User: The target is a VTC domain-containing protein from Bacteroidota, possibly just one domain of it.

Target sequence: MFINLPIEPQLSRFTPITLDEMEKVRLMNRIDTKFITNSTNWLHLLPCFGKDYLVQEVMGRRIASYHTIYYDTPHNAMYLAHHNGKKSREKIRIREYADTRQTFLEIKDKSNKGRTDKKRVLLPETRQVICPADNDFLSRHTLFETDELRPCLENYFERVTLVNRDKTERLTIDTNIRFRNLHTGREQSLPDLVIIELKQDGNCPSLARQLLADHHIHPGGFSKFCIGSVLTDPALKQNRFKPILIQINKTLNYELFS

Starting nanobody: EVQLVESGGGLVQPGGSLRLSCTASGMRDYDDNTGWYRQAPGNQRELAATIDSDGDPNYADSVKGRFTISRDKNTVYLQMNSLKPEDTAVYYCHLIGDLGDDIVRAYWGQGTQVTVSS

Computed backbone of the complex, before any changes:
Amino acid sequence: MFINLPIEPQLSRFTPITLDEMEKVRLMNRIDTKFITNSTNWLHLLPCFGKDYLVQEVMGRRIASYHTIYYDTPHNAMYLAHHNGKKSREKIRIREYADTRQTFLEIKDKSNKGRTDKKRVLLPETRQVICPADNDFLSRHTLFETDELRPCLENYFERVTLVNRDKTERLTIDTNIRFRNLHTGREQSLPDLVIIELKQDGNCPSLARQLLADHHIHPGGFSKFCIGSVLTDPALKQNRFKPILIQINKTLNYELFS
Amino acid sequence: EVQLVESGGGLVQPGGSLRLSCTASGMRDYDDNTGWYRQAPGNQRELAATIDSDGDPNYADSVKGRFTISRDKNTVYLQMNSLKPEDTAVYYCHLIGDLGDDIVRAYWGQGTQVTVSS
Repeated sequence: MFINLPIEPQLSRFTPITLDEMEKVRLMNRIDTKFITNSTNWLHLLPCFGKDYLVQEVMGRRIASYHTIYYDTPHNAMYLAHHNGKKSREKIRIREYADTRQTFLEIKDKSNKGRTDKKRVLLPETRQVICPADNDFLSRHTLFETDELRPCLENYFERVTLVNRDKTERLTIDTNIRFRNLHTGREQSLPDLVIIELKQDGNCPSLARQLLADHHIHPGGFSKFCIGSVLTDPALKQNRFKPILIQINKTLNYELFS
Repeated sequence: EVQLVESGGGLVQPGGSLRLSCTASGMRDYDDNTGWYRQAPGNQRELAATIDSDGDPNYADSVKGRFTISRDKNTVYLQMNSLKPEDTAVYYCHLIGDLGDDIVRAYWGQGTQVTVSS
């Protein structure tokens, strides 16, 4: 039995920051680090950010909702490229930003030259599927044609964004993570899993990194597309993801010593 | 704050040309797609043309070959040739602001009317 612990009462104690104010934030020597933890540990940690951090507020909401539909070929070409560690690999997704009701078709492309490129186009209100109107965009930014692509994985999560008062670092905290596989029909909810991404100026001390370390939250890699696929499709090749799956299992079953 | 101001709309005869411009205050080098969406009465707002920070254009099928989008620093232009009555719409300047790492917001101008009629 999983209990979803609400964080909204604790968030109300933070001073808000608007998107317009955040647009003035620059991280000149940015370092990005991902962490995983559980809801209980996160709830103990959250108040420790207290007065040193601002919470992003959009349209009166401090918790943003995301809905994502990932696309792949019927033979899982993009999943396999990521699983096998191919240098040239893509993710294609439609993501709705629920707070603004804006939906984007996004292509994330890592080339064999090591660069990651992101391309986006805004979709008409309420459209959450790729259609022939997207052909020009797709043909310019991916090798896949529209008729090759099928929706394969649906994901929901909630996000809180914190920024320190000096605006030298940002945290995103993803909770209430759940998946539905659109081929298998299988669902997986991970209500106790918390994914934290810290974006920091490498030339500045990081209070967030110290707080994470003090709460025994250590760096770990994670891909929602790949892990969601593996957890909802037992036929997929998954051997190279075993270490992250073990880390997730330990995180969700962790007992704290006091 | 990002603000978008359109100009260049108006009344034109079929087969004519117009050039739209949009000046963005607060536009940054890392901002993503900018361009033009249009809305005819009773219809949803639809893509006409966009151009990204690498200069890669994207056109709706209905305007491809007739419209040309271009970008110069904080200004985006839409050259509209061989205009047809079905091009009649309010044209909205559009910018996707990527604040980095999944903080994404679309910005809109107030719109400029393009009317194609004899």

Where does the nanobody sit?

Advisor: It is modelled against target strands bearing Tyr97, Phe104, Val121, Leu122 and many arginines and lysines, flanked by helices carrying Glu23 and Asp136. Numbering runs sequentially along each chain, without an antibody scheme. All structures and binding effects here are computed, and none is measured.

User: With the starting nanobody as the baseline, what does Tyr59Phe do?

Advisor: Binder Tyr59, in CDR2, hydrogen-bonds through its backbone to target Asp136. The mutant scores level with the baseline and is not kept. Phenylalanine only grazes Asp136, suggesting that bond matters little.

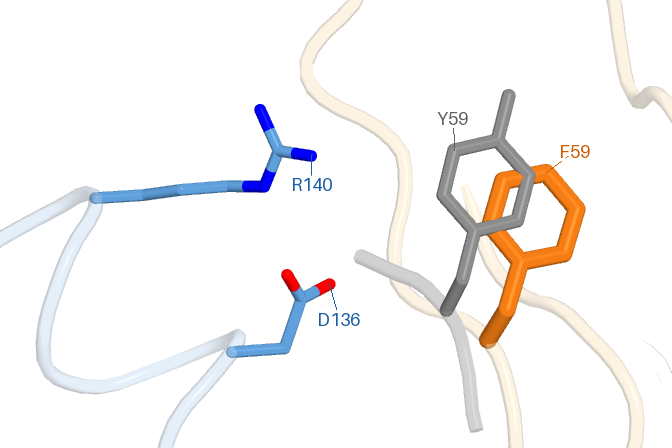
Tyr59Phe near target Asp136 and Arg140, with the old side chain gray, the new one orange and target residues blue. Here and below, any dashes link polar atoms that lie close in one sampled model; the discussion ignores those that don't recur across predictions.

User: What about Asp54Trp, Tyr59Lys and Ile96Tyr together?

Advisor: In CDR2, Asp54 pairs with target Lys119 and Tyr59 bonds to target Asp136; CDR3's Ile96 rests on target Phe104, Arg120 and Val121. The mutant comes out far behind in the prediction, with no reliable placement. Tyrosine may crowd Ile96's spot, but any of the changes could be responsible.

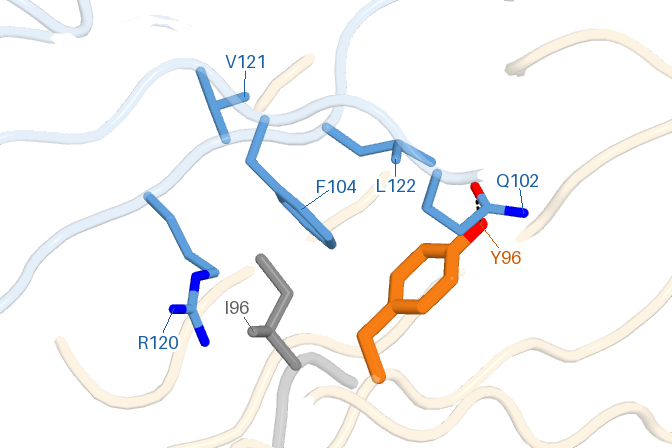
Ile96Tyr with target Phe104, Arg120 and Val121.

User: And Asp98Ala with Leu99Ala?

Advisor: In CDR3, Asp98 salt-bridges target Arg120, while Leu99 lies against target Glu23 and bonds through its backbone to target Arg170. The pair is predicted to be harmless, and the baseline stands. Both alanines make little contact, but binder Asp102 trades target Arg93 and Arg95 for Arg170, so the loop may simply adapt.

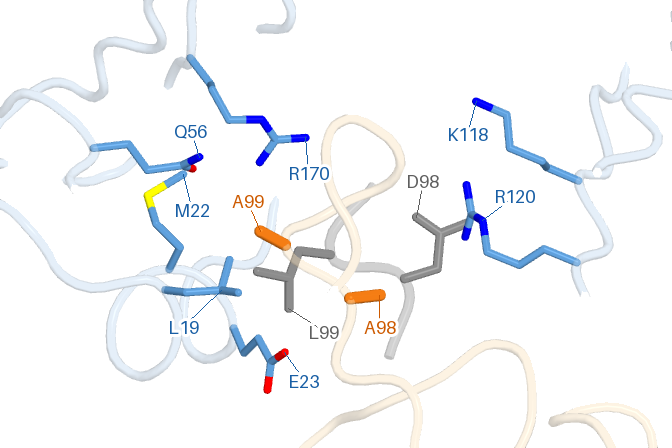
Leu99Ala and Asp98Ala with target Glu23, Arg120 and Arg170.

User: How does Tyr30Asn fare?

Advisor: CDR1's Tyr30 just brushes target Glu23. The modelled interface holds steady, so the baseline stays. Asparagine finds no lasting partner, and the ring probably contributes little.

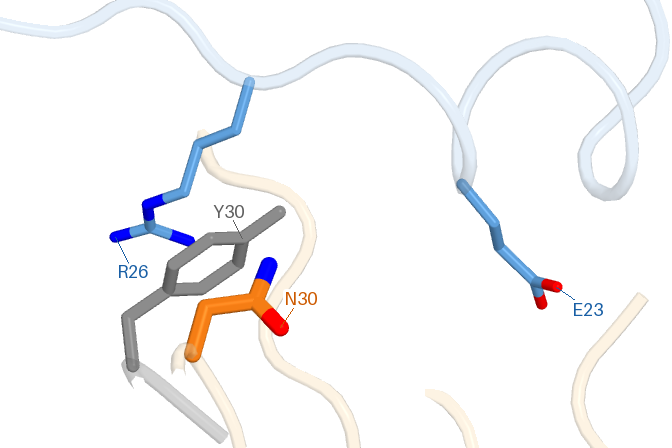
Tyr30Asn near target Glu23 and Arg26.

User: Suppose we combine Asp52Phe, Asp54Gln and Val104Glu.

Advisor: Both CDR2 aspartates pair with target Lys119, and CDR3's Val104 nestles against target Tyr97, Phe104 and Arg120. The mutant underperforms badly in silico and has no dependable pose. Putting a charge against aromatic rings could be costly, as could removing both aspartates.

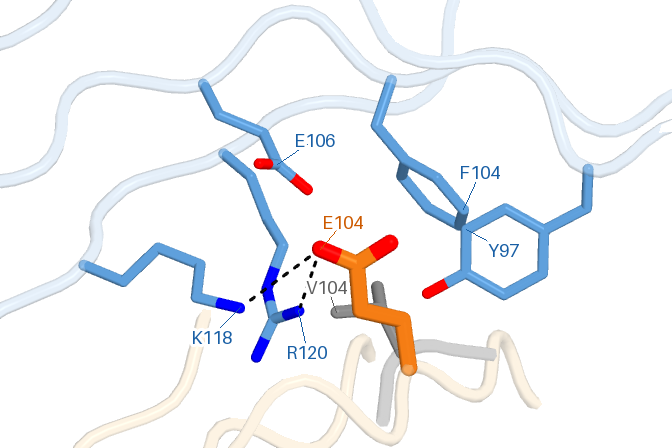
Val104Glu with target Tyr97, Phe104 and Arg120.

User: What happens with Arg28Glu and Asp102Gly?

Advisor: CDR1's Arg28 has no stable partner, whereas CDR3's Asp102 salt-bridges target Arg93, Arg95 and Arg159. The mutant scores below the baseline. Glu28 gains a bridge to target Arg26, but glycine cannot neutralize the arginine cluster, which is the likelier cause.

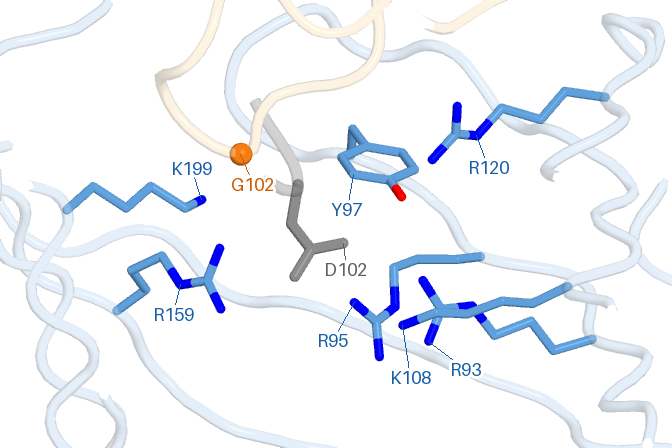
Asp102Gly with target Arg93, Arg95 and Arg159.

User: And Arg28Ser, Asp32Tyr and Leu99Ile?

Advisor: Arg28 is unengaged, CDR1's Asp32 pairs with target Arg120, and Leu99 contacts target Glu23 and Arg170. The prediction is a draw, leaving the baseline in place. Tyr32 loses its partner, Ser28 hydrogen-bonds to target Glu23 and Arg26, and Ile99 lies against target Met22 and Glu23. Gains and losses may cancel.

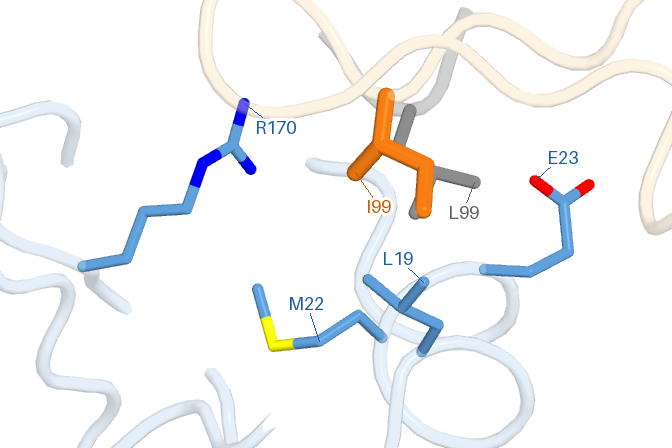
Leu99Ile with target Met22, Glu23 and Arg170.

User: What about Arg28Asn with Val104Gln?

Advisor: Arg28 holds nothing, while Val104 sits on target Tyr97, Phe104 and Arg120. The modelled interface deteriorates sharply, leaving no trustworthy pose. Both mutants with a polar residue at binder position 104 fare this way, suggesting it needs a hydrophobic one, though neither isolates the change.

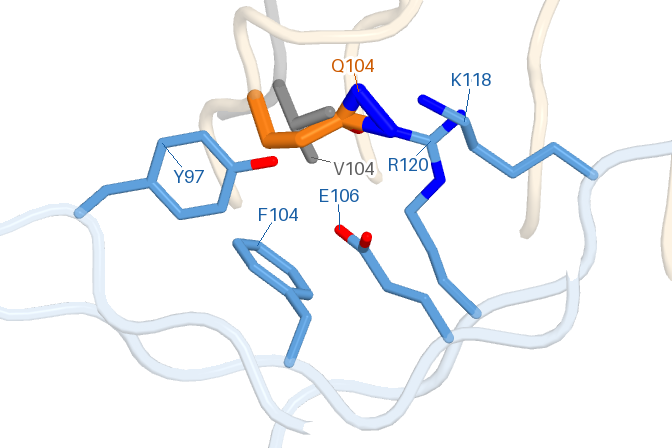
Val104Gln with target Tyr97, Phe104 and Arg120.

User: What does Gly97Lys do?

Advisor: Gly97, in CDR3, makes no lasting target contact. The mutant comes out ahead in the prediction and becomes the baseline. Lysine reaches target Glu23, and that salt bridge probably explains the gain, even though binder Asp32 and Arg105 each lose one.

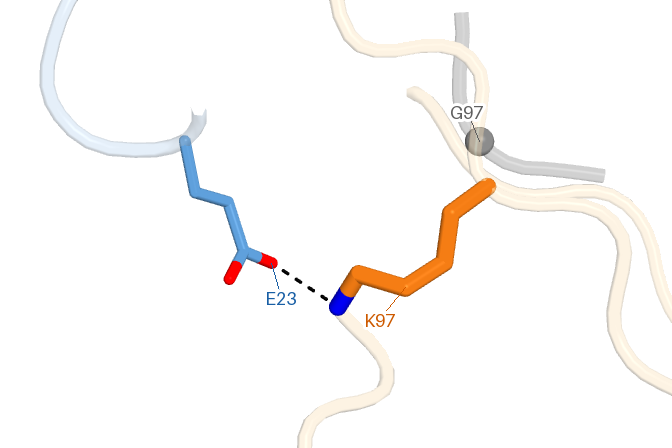
Gly97Lys with target Glu23.

User: How about adding Asp32Asn, Asp52Thr and Val104Leu?

Advisor: Asp32 now sits near the like-charged target Glu23, Asp52 pairs with target Lys119, and Val104 still meets target Tyr97, Phe104 and Arg120. This mutant scores far above the baseline and replaces it.

The pose shifts. Asn32 has no steady partner, Thr52 rests on target Val121, Leu104 covers target Tyr97 and Phe104, and binder Leu47 and Thr50 settle onto target Leu122. Less repulsion and fuller hydrophobic packing plausibly help, but no single change can be credited.

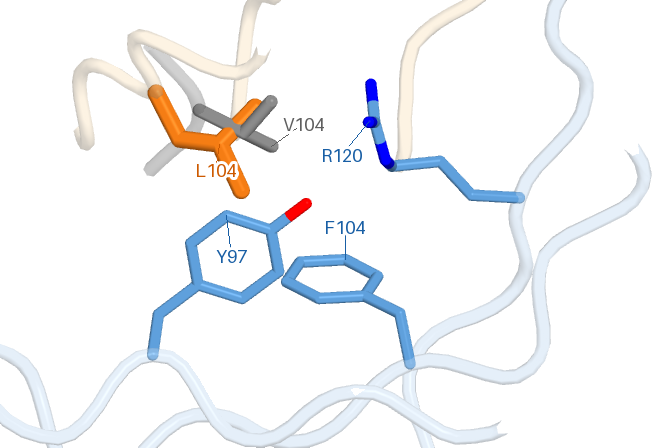
Val104Leu with target Tyr97, Phe104 and Arg120.

User: And Lys97Asn, Gly100Trp and Ala106Leu?

Advisor: In CDR3, Lys97 bridges to target Glu23, while Gly100 and Ala106 skim target Arg170 and Gln102, respectively. The combination is predicted to be harmful and is dropped. Trp100 spreads over target Val25, Arg26, Leu27 and Arg170, and Leu106 meets Gln102. However, Asn97 only hydrogen-bonds to Glu23, and binder Asp101 loses its bridge to Arg170. The lost charge pairs may outweigh the added packing.

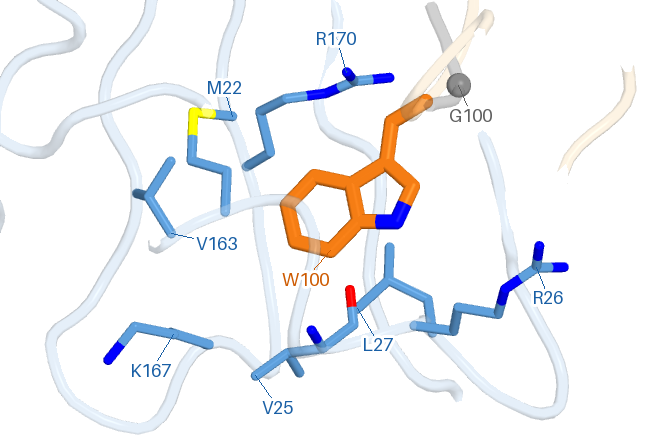
Gly100Trp with target Val25, Arg26, Leu27 and Arg170.

User: What about Pro57Thr with Ala106Asn?

Advisor: CDR2's Pro57 has no steady partner in this baseline, and Ala106 lightly touches target Gln102. The modelled interface improves, making this the new baseline. Thr57 stays unengaged, but Asn106 and binder framework Tyr37 both hydrogen-bond to Gln102. Satisfying that amide is a plausible reason, though replacing proline could also matter.

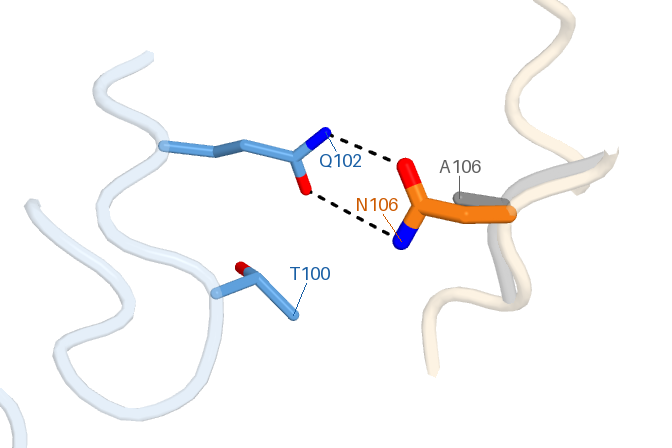
Ala106Asn with target Thr100 and Gln102.

User: What if we reverse a charge with Asp31Lys?

Advisor: CDR1's Asp31 pairs with target Lys119. The mutant ties with the baseline in silico and is not adopted. Lys31 makes no stable contact, so the bridge appears dispensable, perhaps because binder Asp54 also pairs with Lys119.

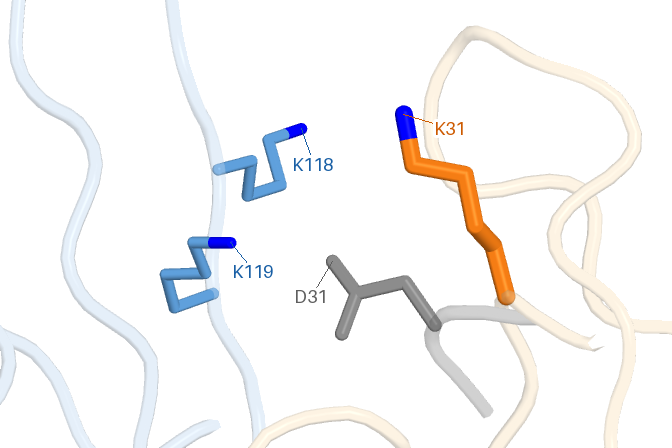
Asp31Lys near target Lys118 and Lys119.

User: And Asp31Ile, Asn32Ser and Arg105Gln?

Advisor: Asp31 bridges to target Lys119, Asn32 is free, and CDR3's Arg105 lies on target Leu19 while pairing with Asp20 and Glu23. The predicted effect is neutral, so the baseline remains. Ile31 and Ser32 make little or no contact. Gln105 keeps the Leu19 packing and hydrogen-bonds to Asp20, which may be enough.

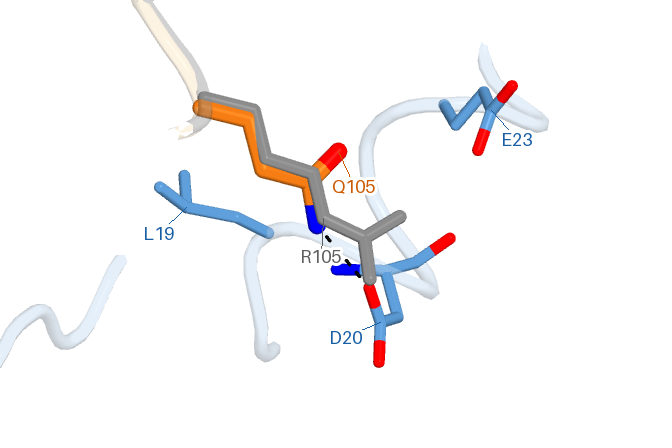
Arg105Gln with target Leu19, Asp20 and Glu23.

User: How do Asn33Ser and Asp98Glu fare?

Advisor: CDR1's Asn33 hydrogen-bonds to the backbone of target Arg120 and Leu122 and touches Val121; Asp98 pairs with Arg120. The mutant scores about the same and is not carried forward. Glu98 preserves the bridge, while Ser33 only grazes Leu122, so those hydrogen bonds seem expendable here.

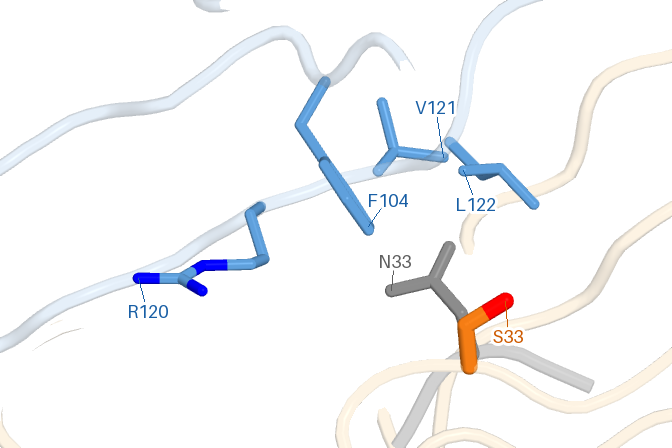
Asn33Ser with target Arg120, Val121 and Leu122.

User: What about Asn33Glu with Thr52Val?

Advisor: Asn33 bonds to that same target backbone, and both it and Thr52 rest on target Val121. The mutant falls far behind in the prediction. Glu33 still touches Val121, Val52 merely brushes target Arg120, and binder Leu47 and Thr50 come off target Leu122. Since serine is tolerated at 33, lost hydrogen bonds alone seem insufficient. A larger, charged side chain there, or losing Thr52's hydroxyl, may disturb the fit.

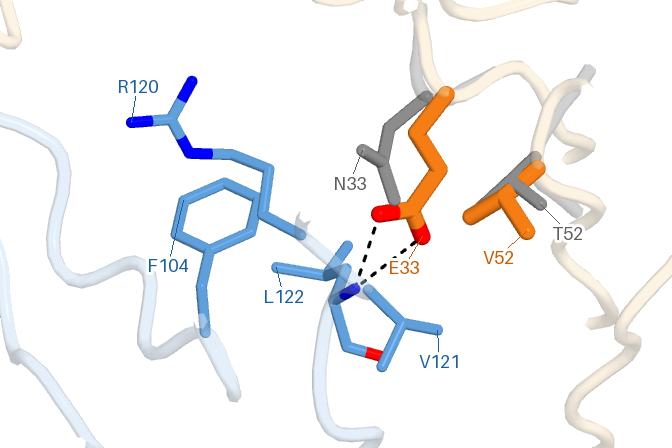
Asn33Glu and Thr52Val with target Arg120, Val121 and Leu122.

User: Which design is best overall?

Advisor: The baseline carrying Asp32Asn, Asp52Thr, Pro57Thr, Gly97Lys, Val104Leu and Ala106Asn. It far outperforms the starting nanobody in silico, with a confidently predicted interface.

Its sequence: EVQLVESGGGLVQPGGSLRLSCTASGMRDYDNNTGWYRQAPGNQRELAATITSDGDTNYADSVKGRFTISRDKNTVYLQMNSLKPEDTAVYYCHLIKDLGDDILRNYWGQGTQVTVSS

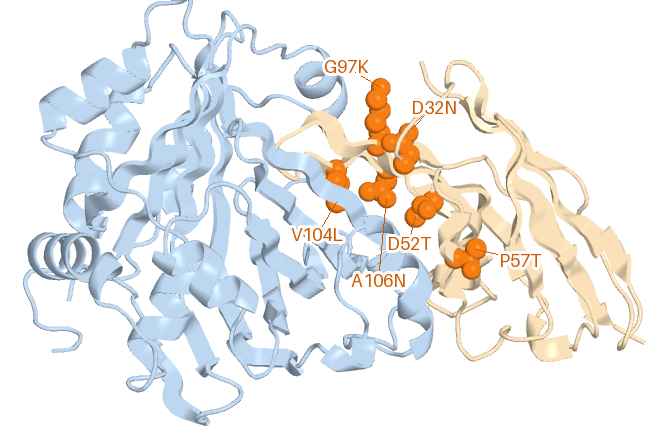
The final complex, with the target pale blue, the binder pale orange and side chains differing from the start as orange spheres.

User: So what does this target want from a binder?

Advisor: The predictions favor a hydrophobic centre ringed by matching charges. Binder Leu104 and Ile96 cover target Tyr97, Phe104 and Leu122, supported by binder Leu47 and Thr50 on Leu122 and Thr52 on Val121. They also favor a positive side chain at binder 97 for target Glu23, an acid at 102 for the basic cluster around target Arg93 and Arg95, and a hydrogen-bonding amide at 106 for target Gln102. Only the lysine at 97 is supported by a single change.

Binder positions 30, 31, 98, 99 and 105 look forgiving. The predictions argue against polar residues at 104, glycine at 102 and trading charge pairs for bulk. More tentatively, they disfavor tyrosine at 96 and glutamate at 33 alongside valine at 52.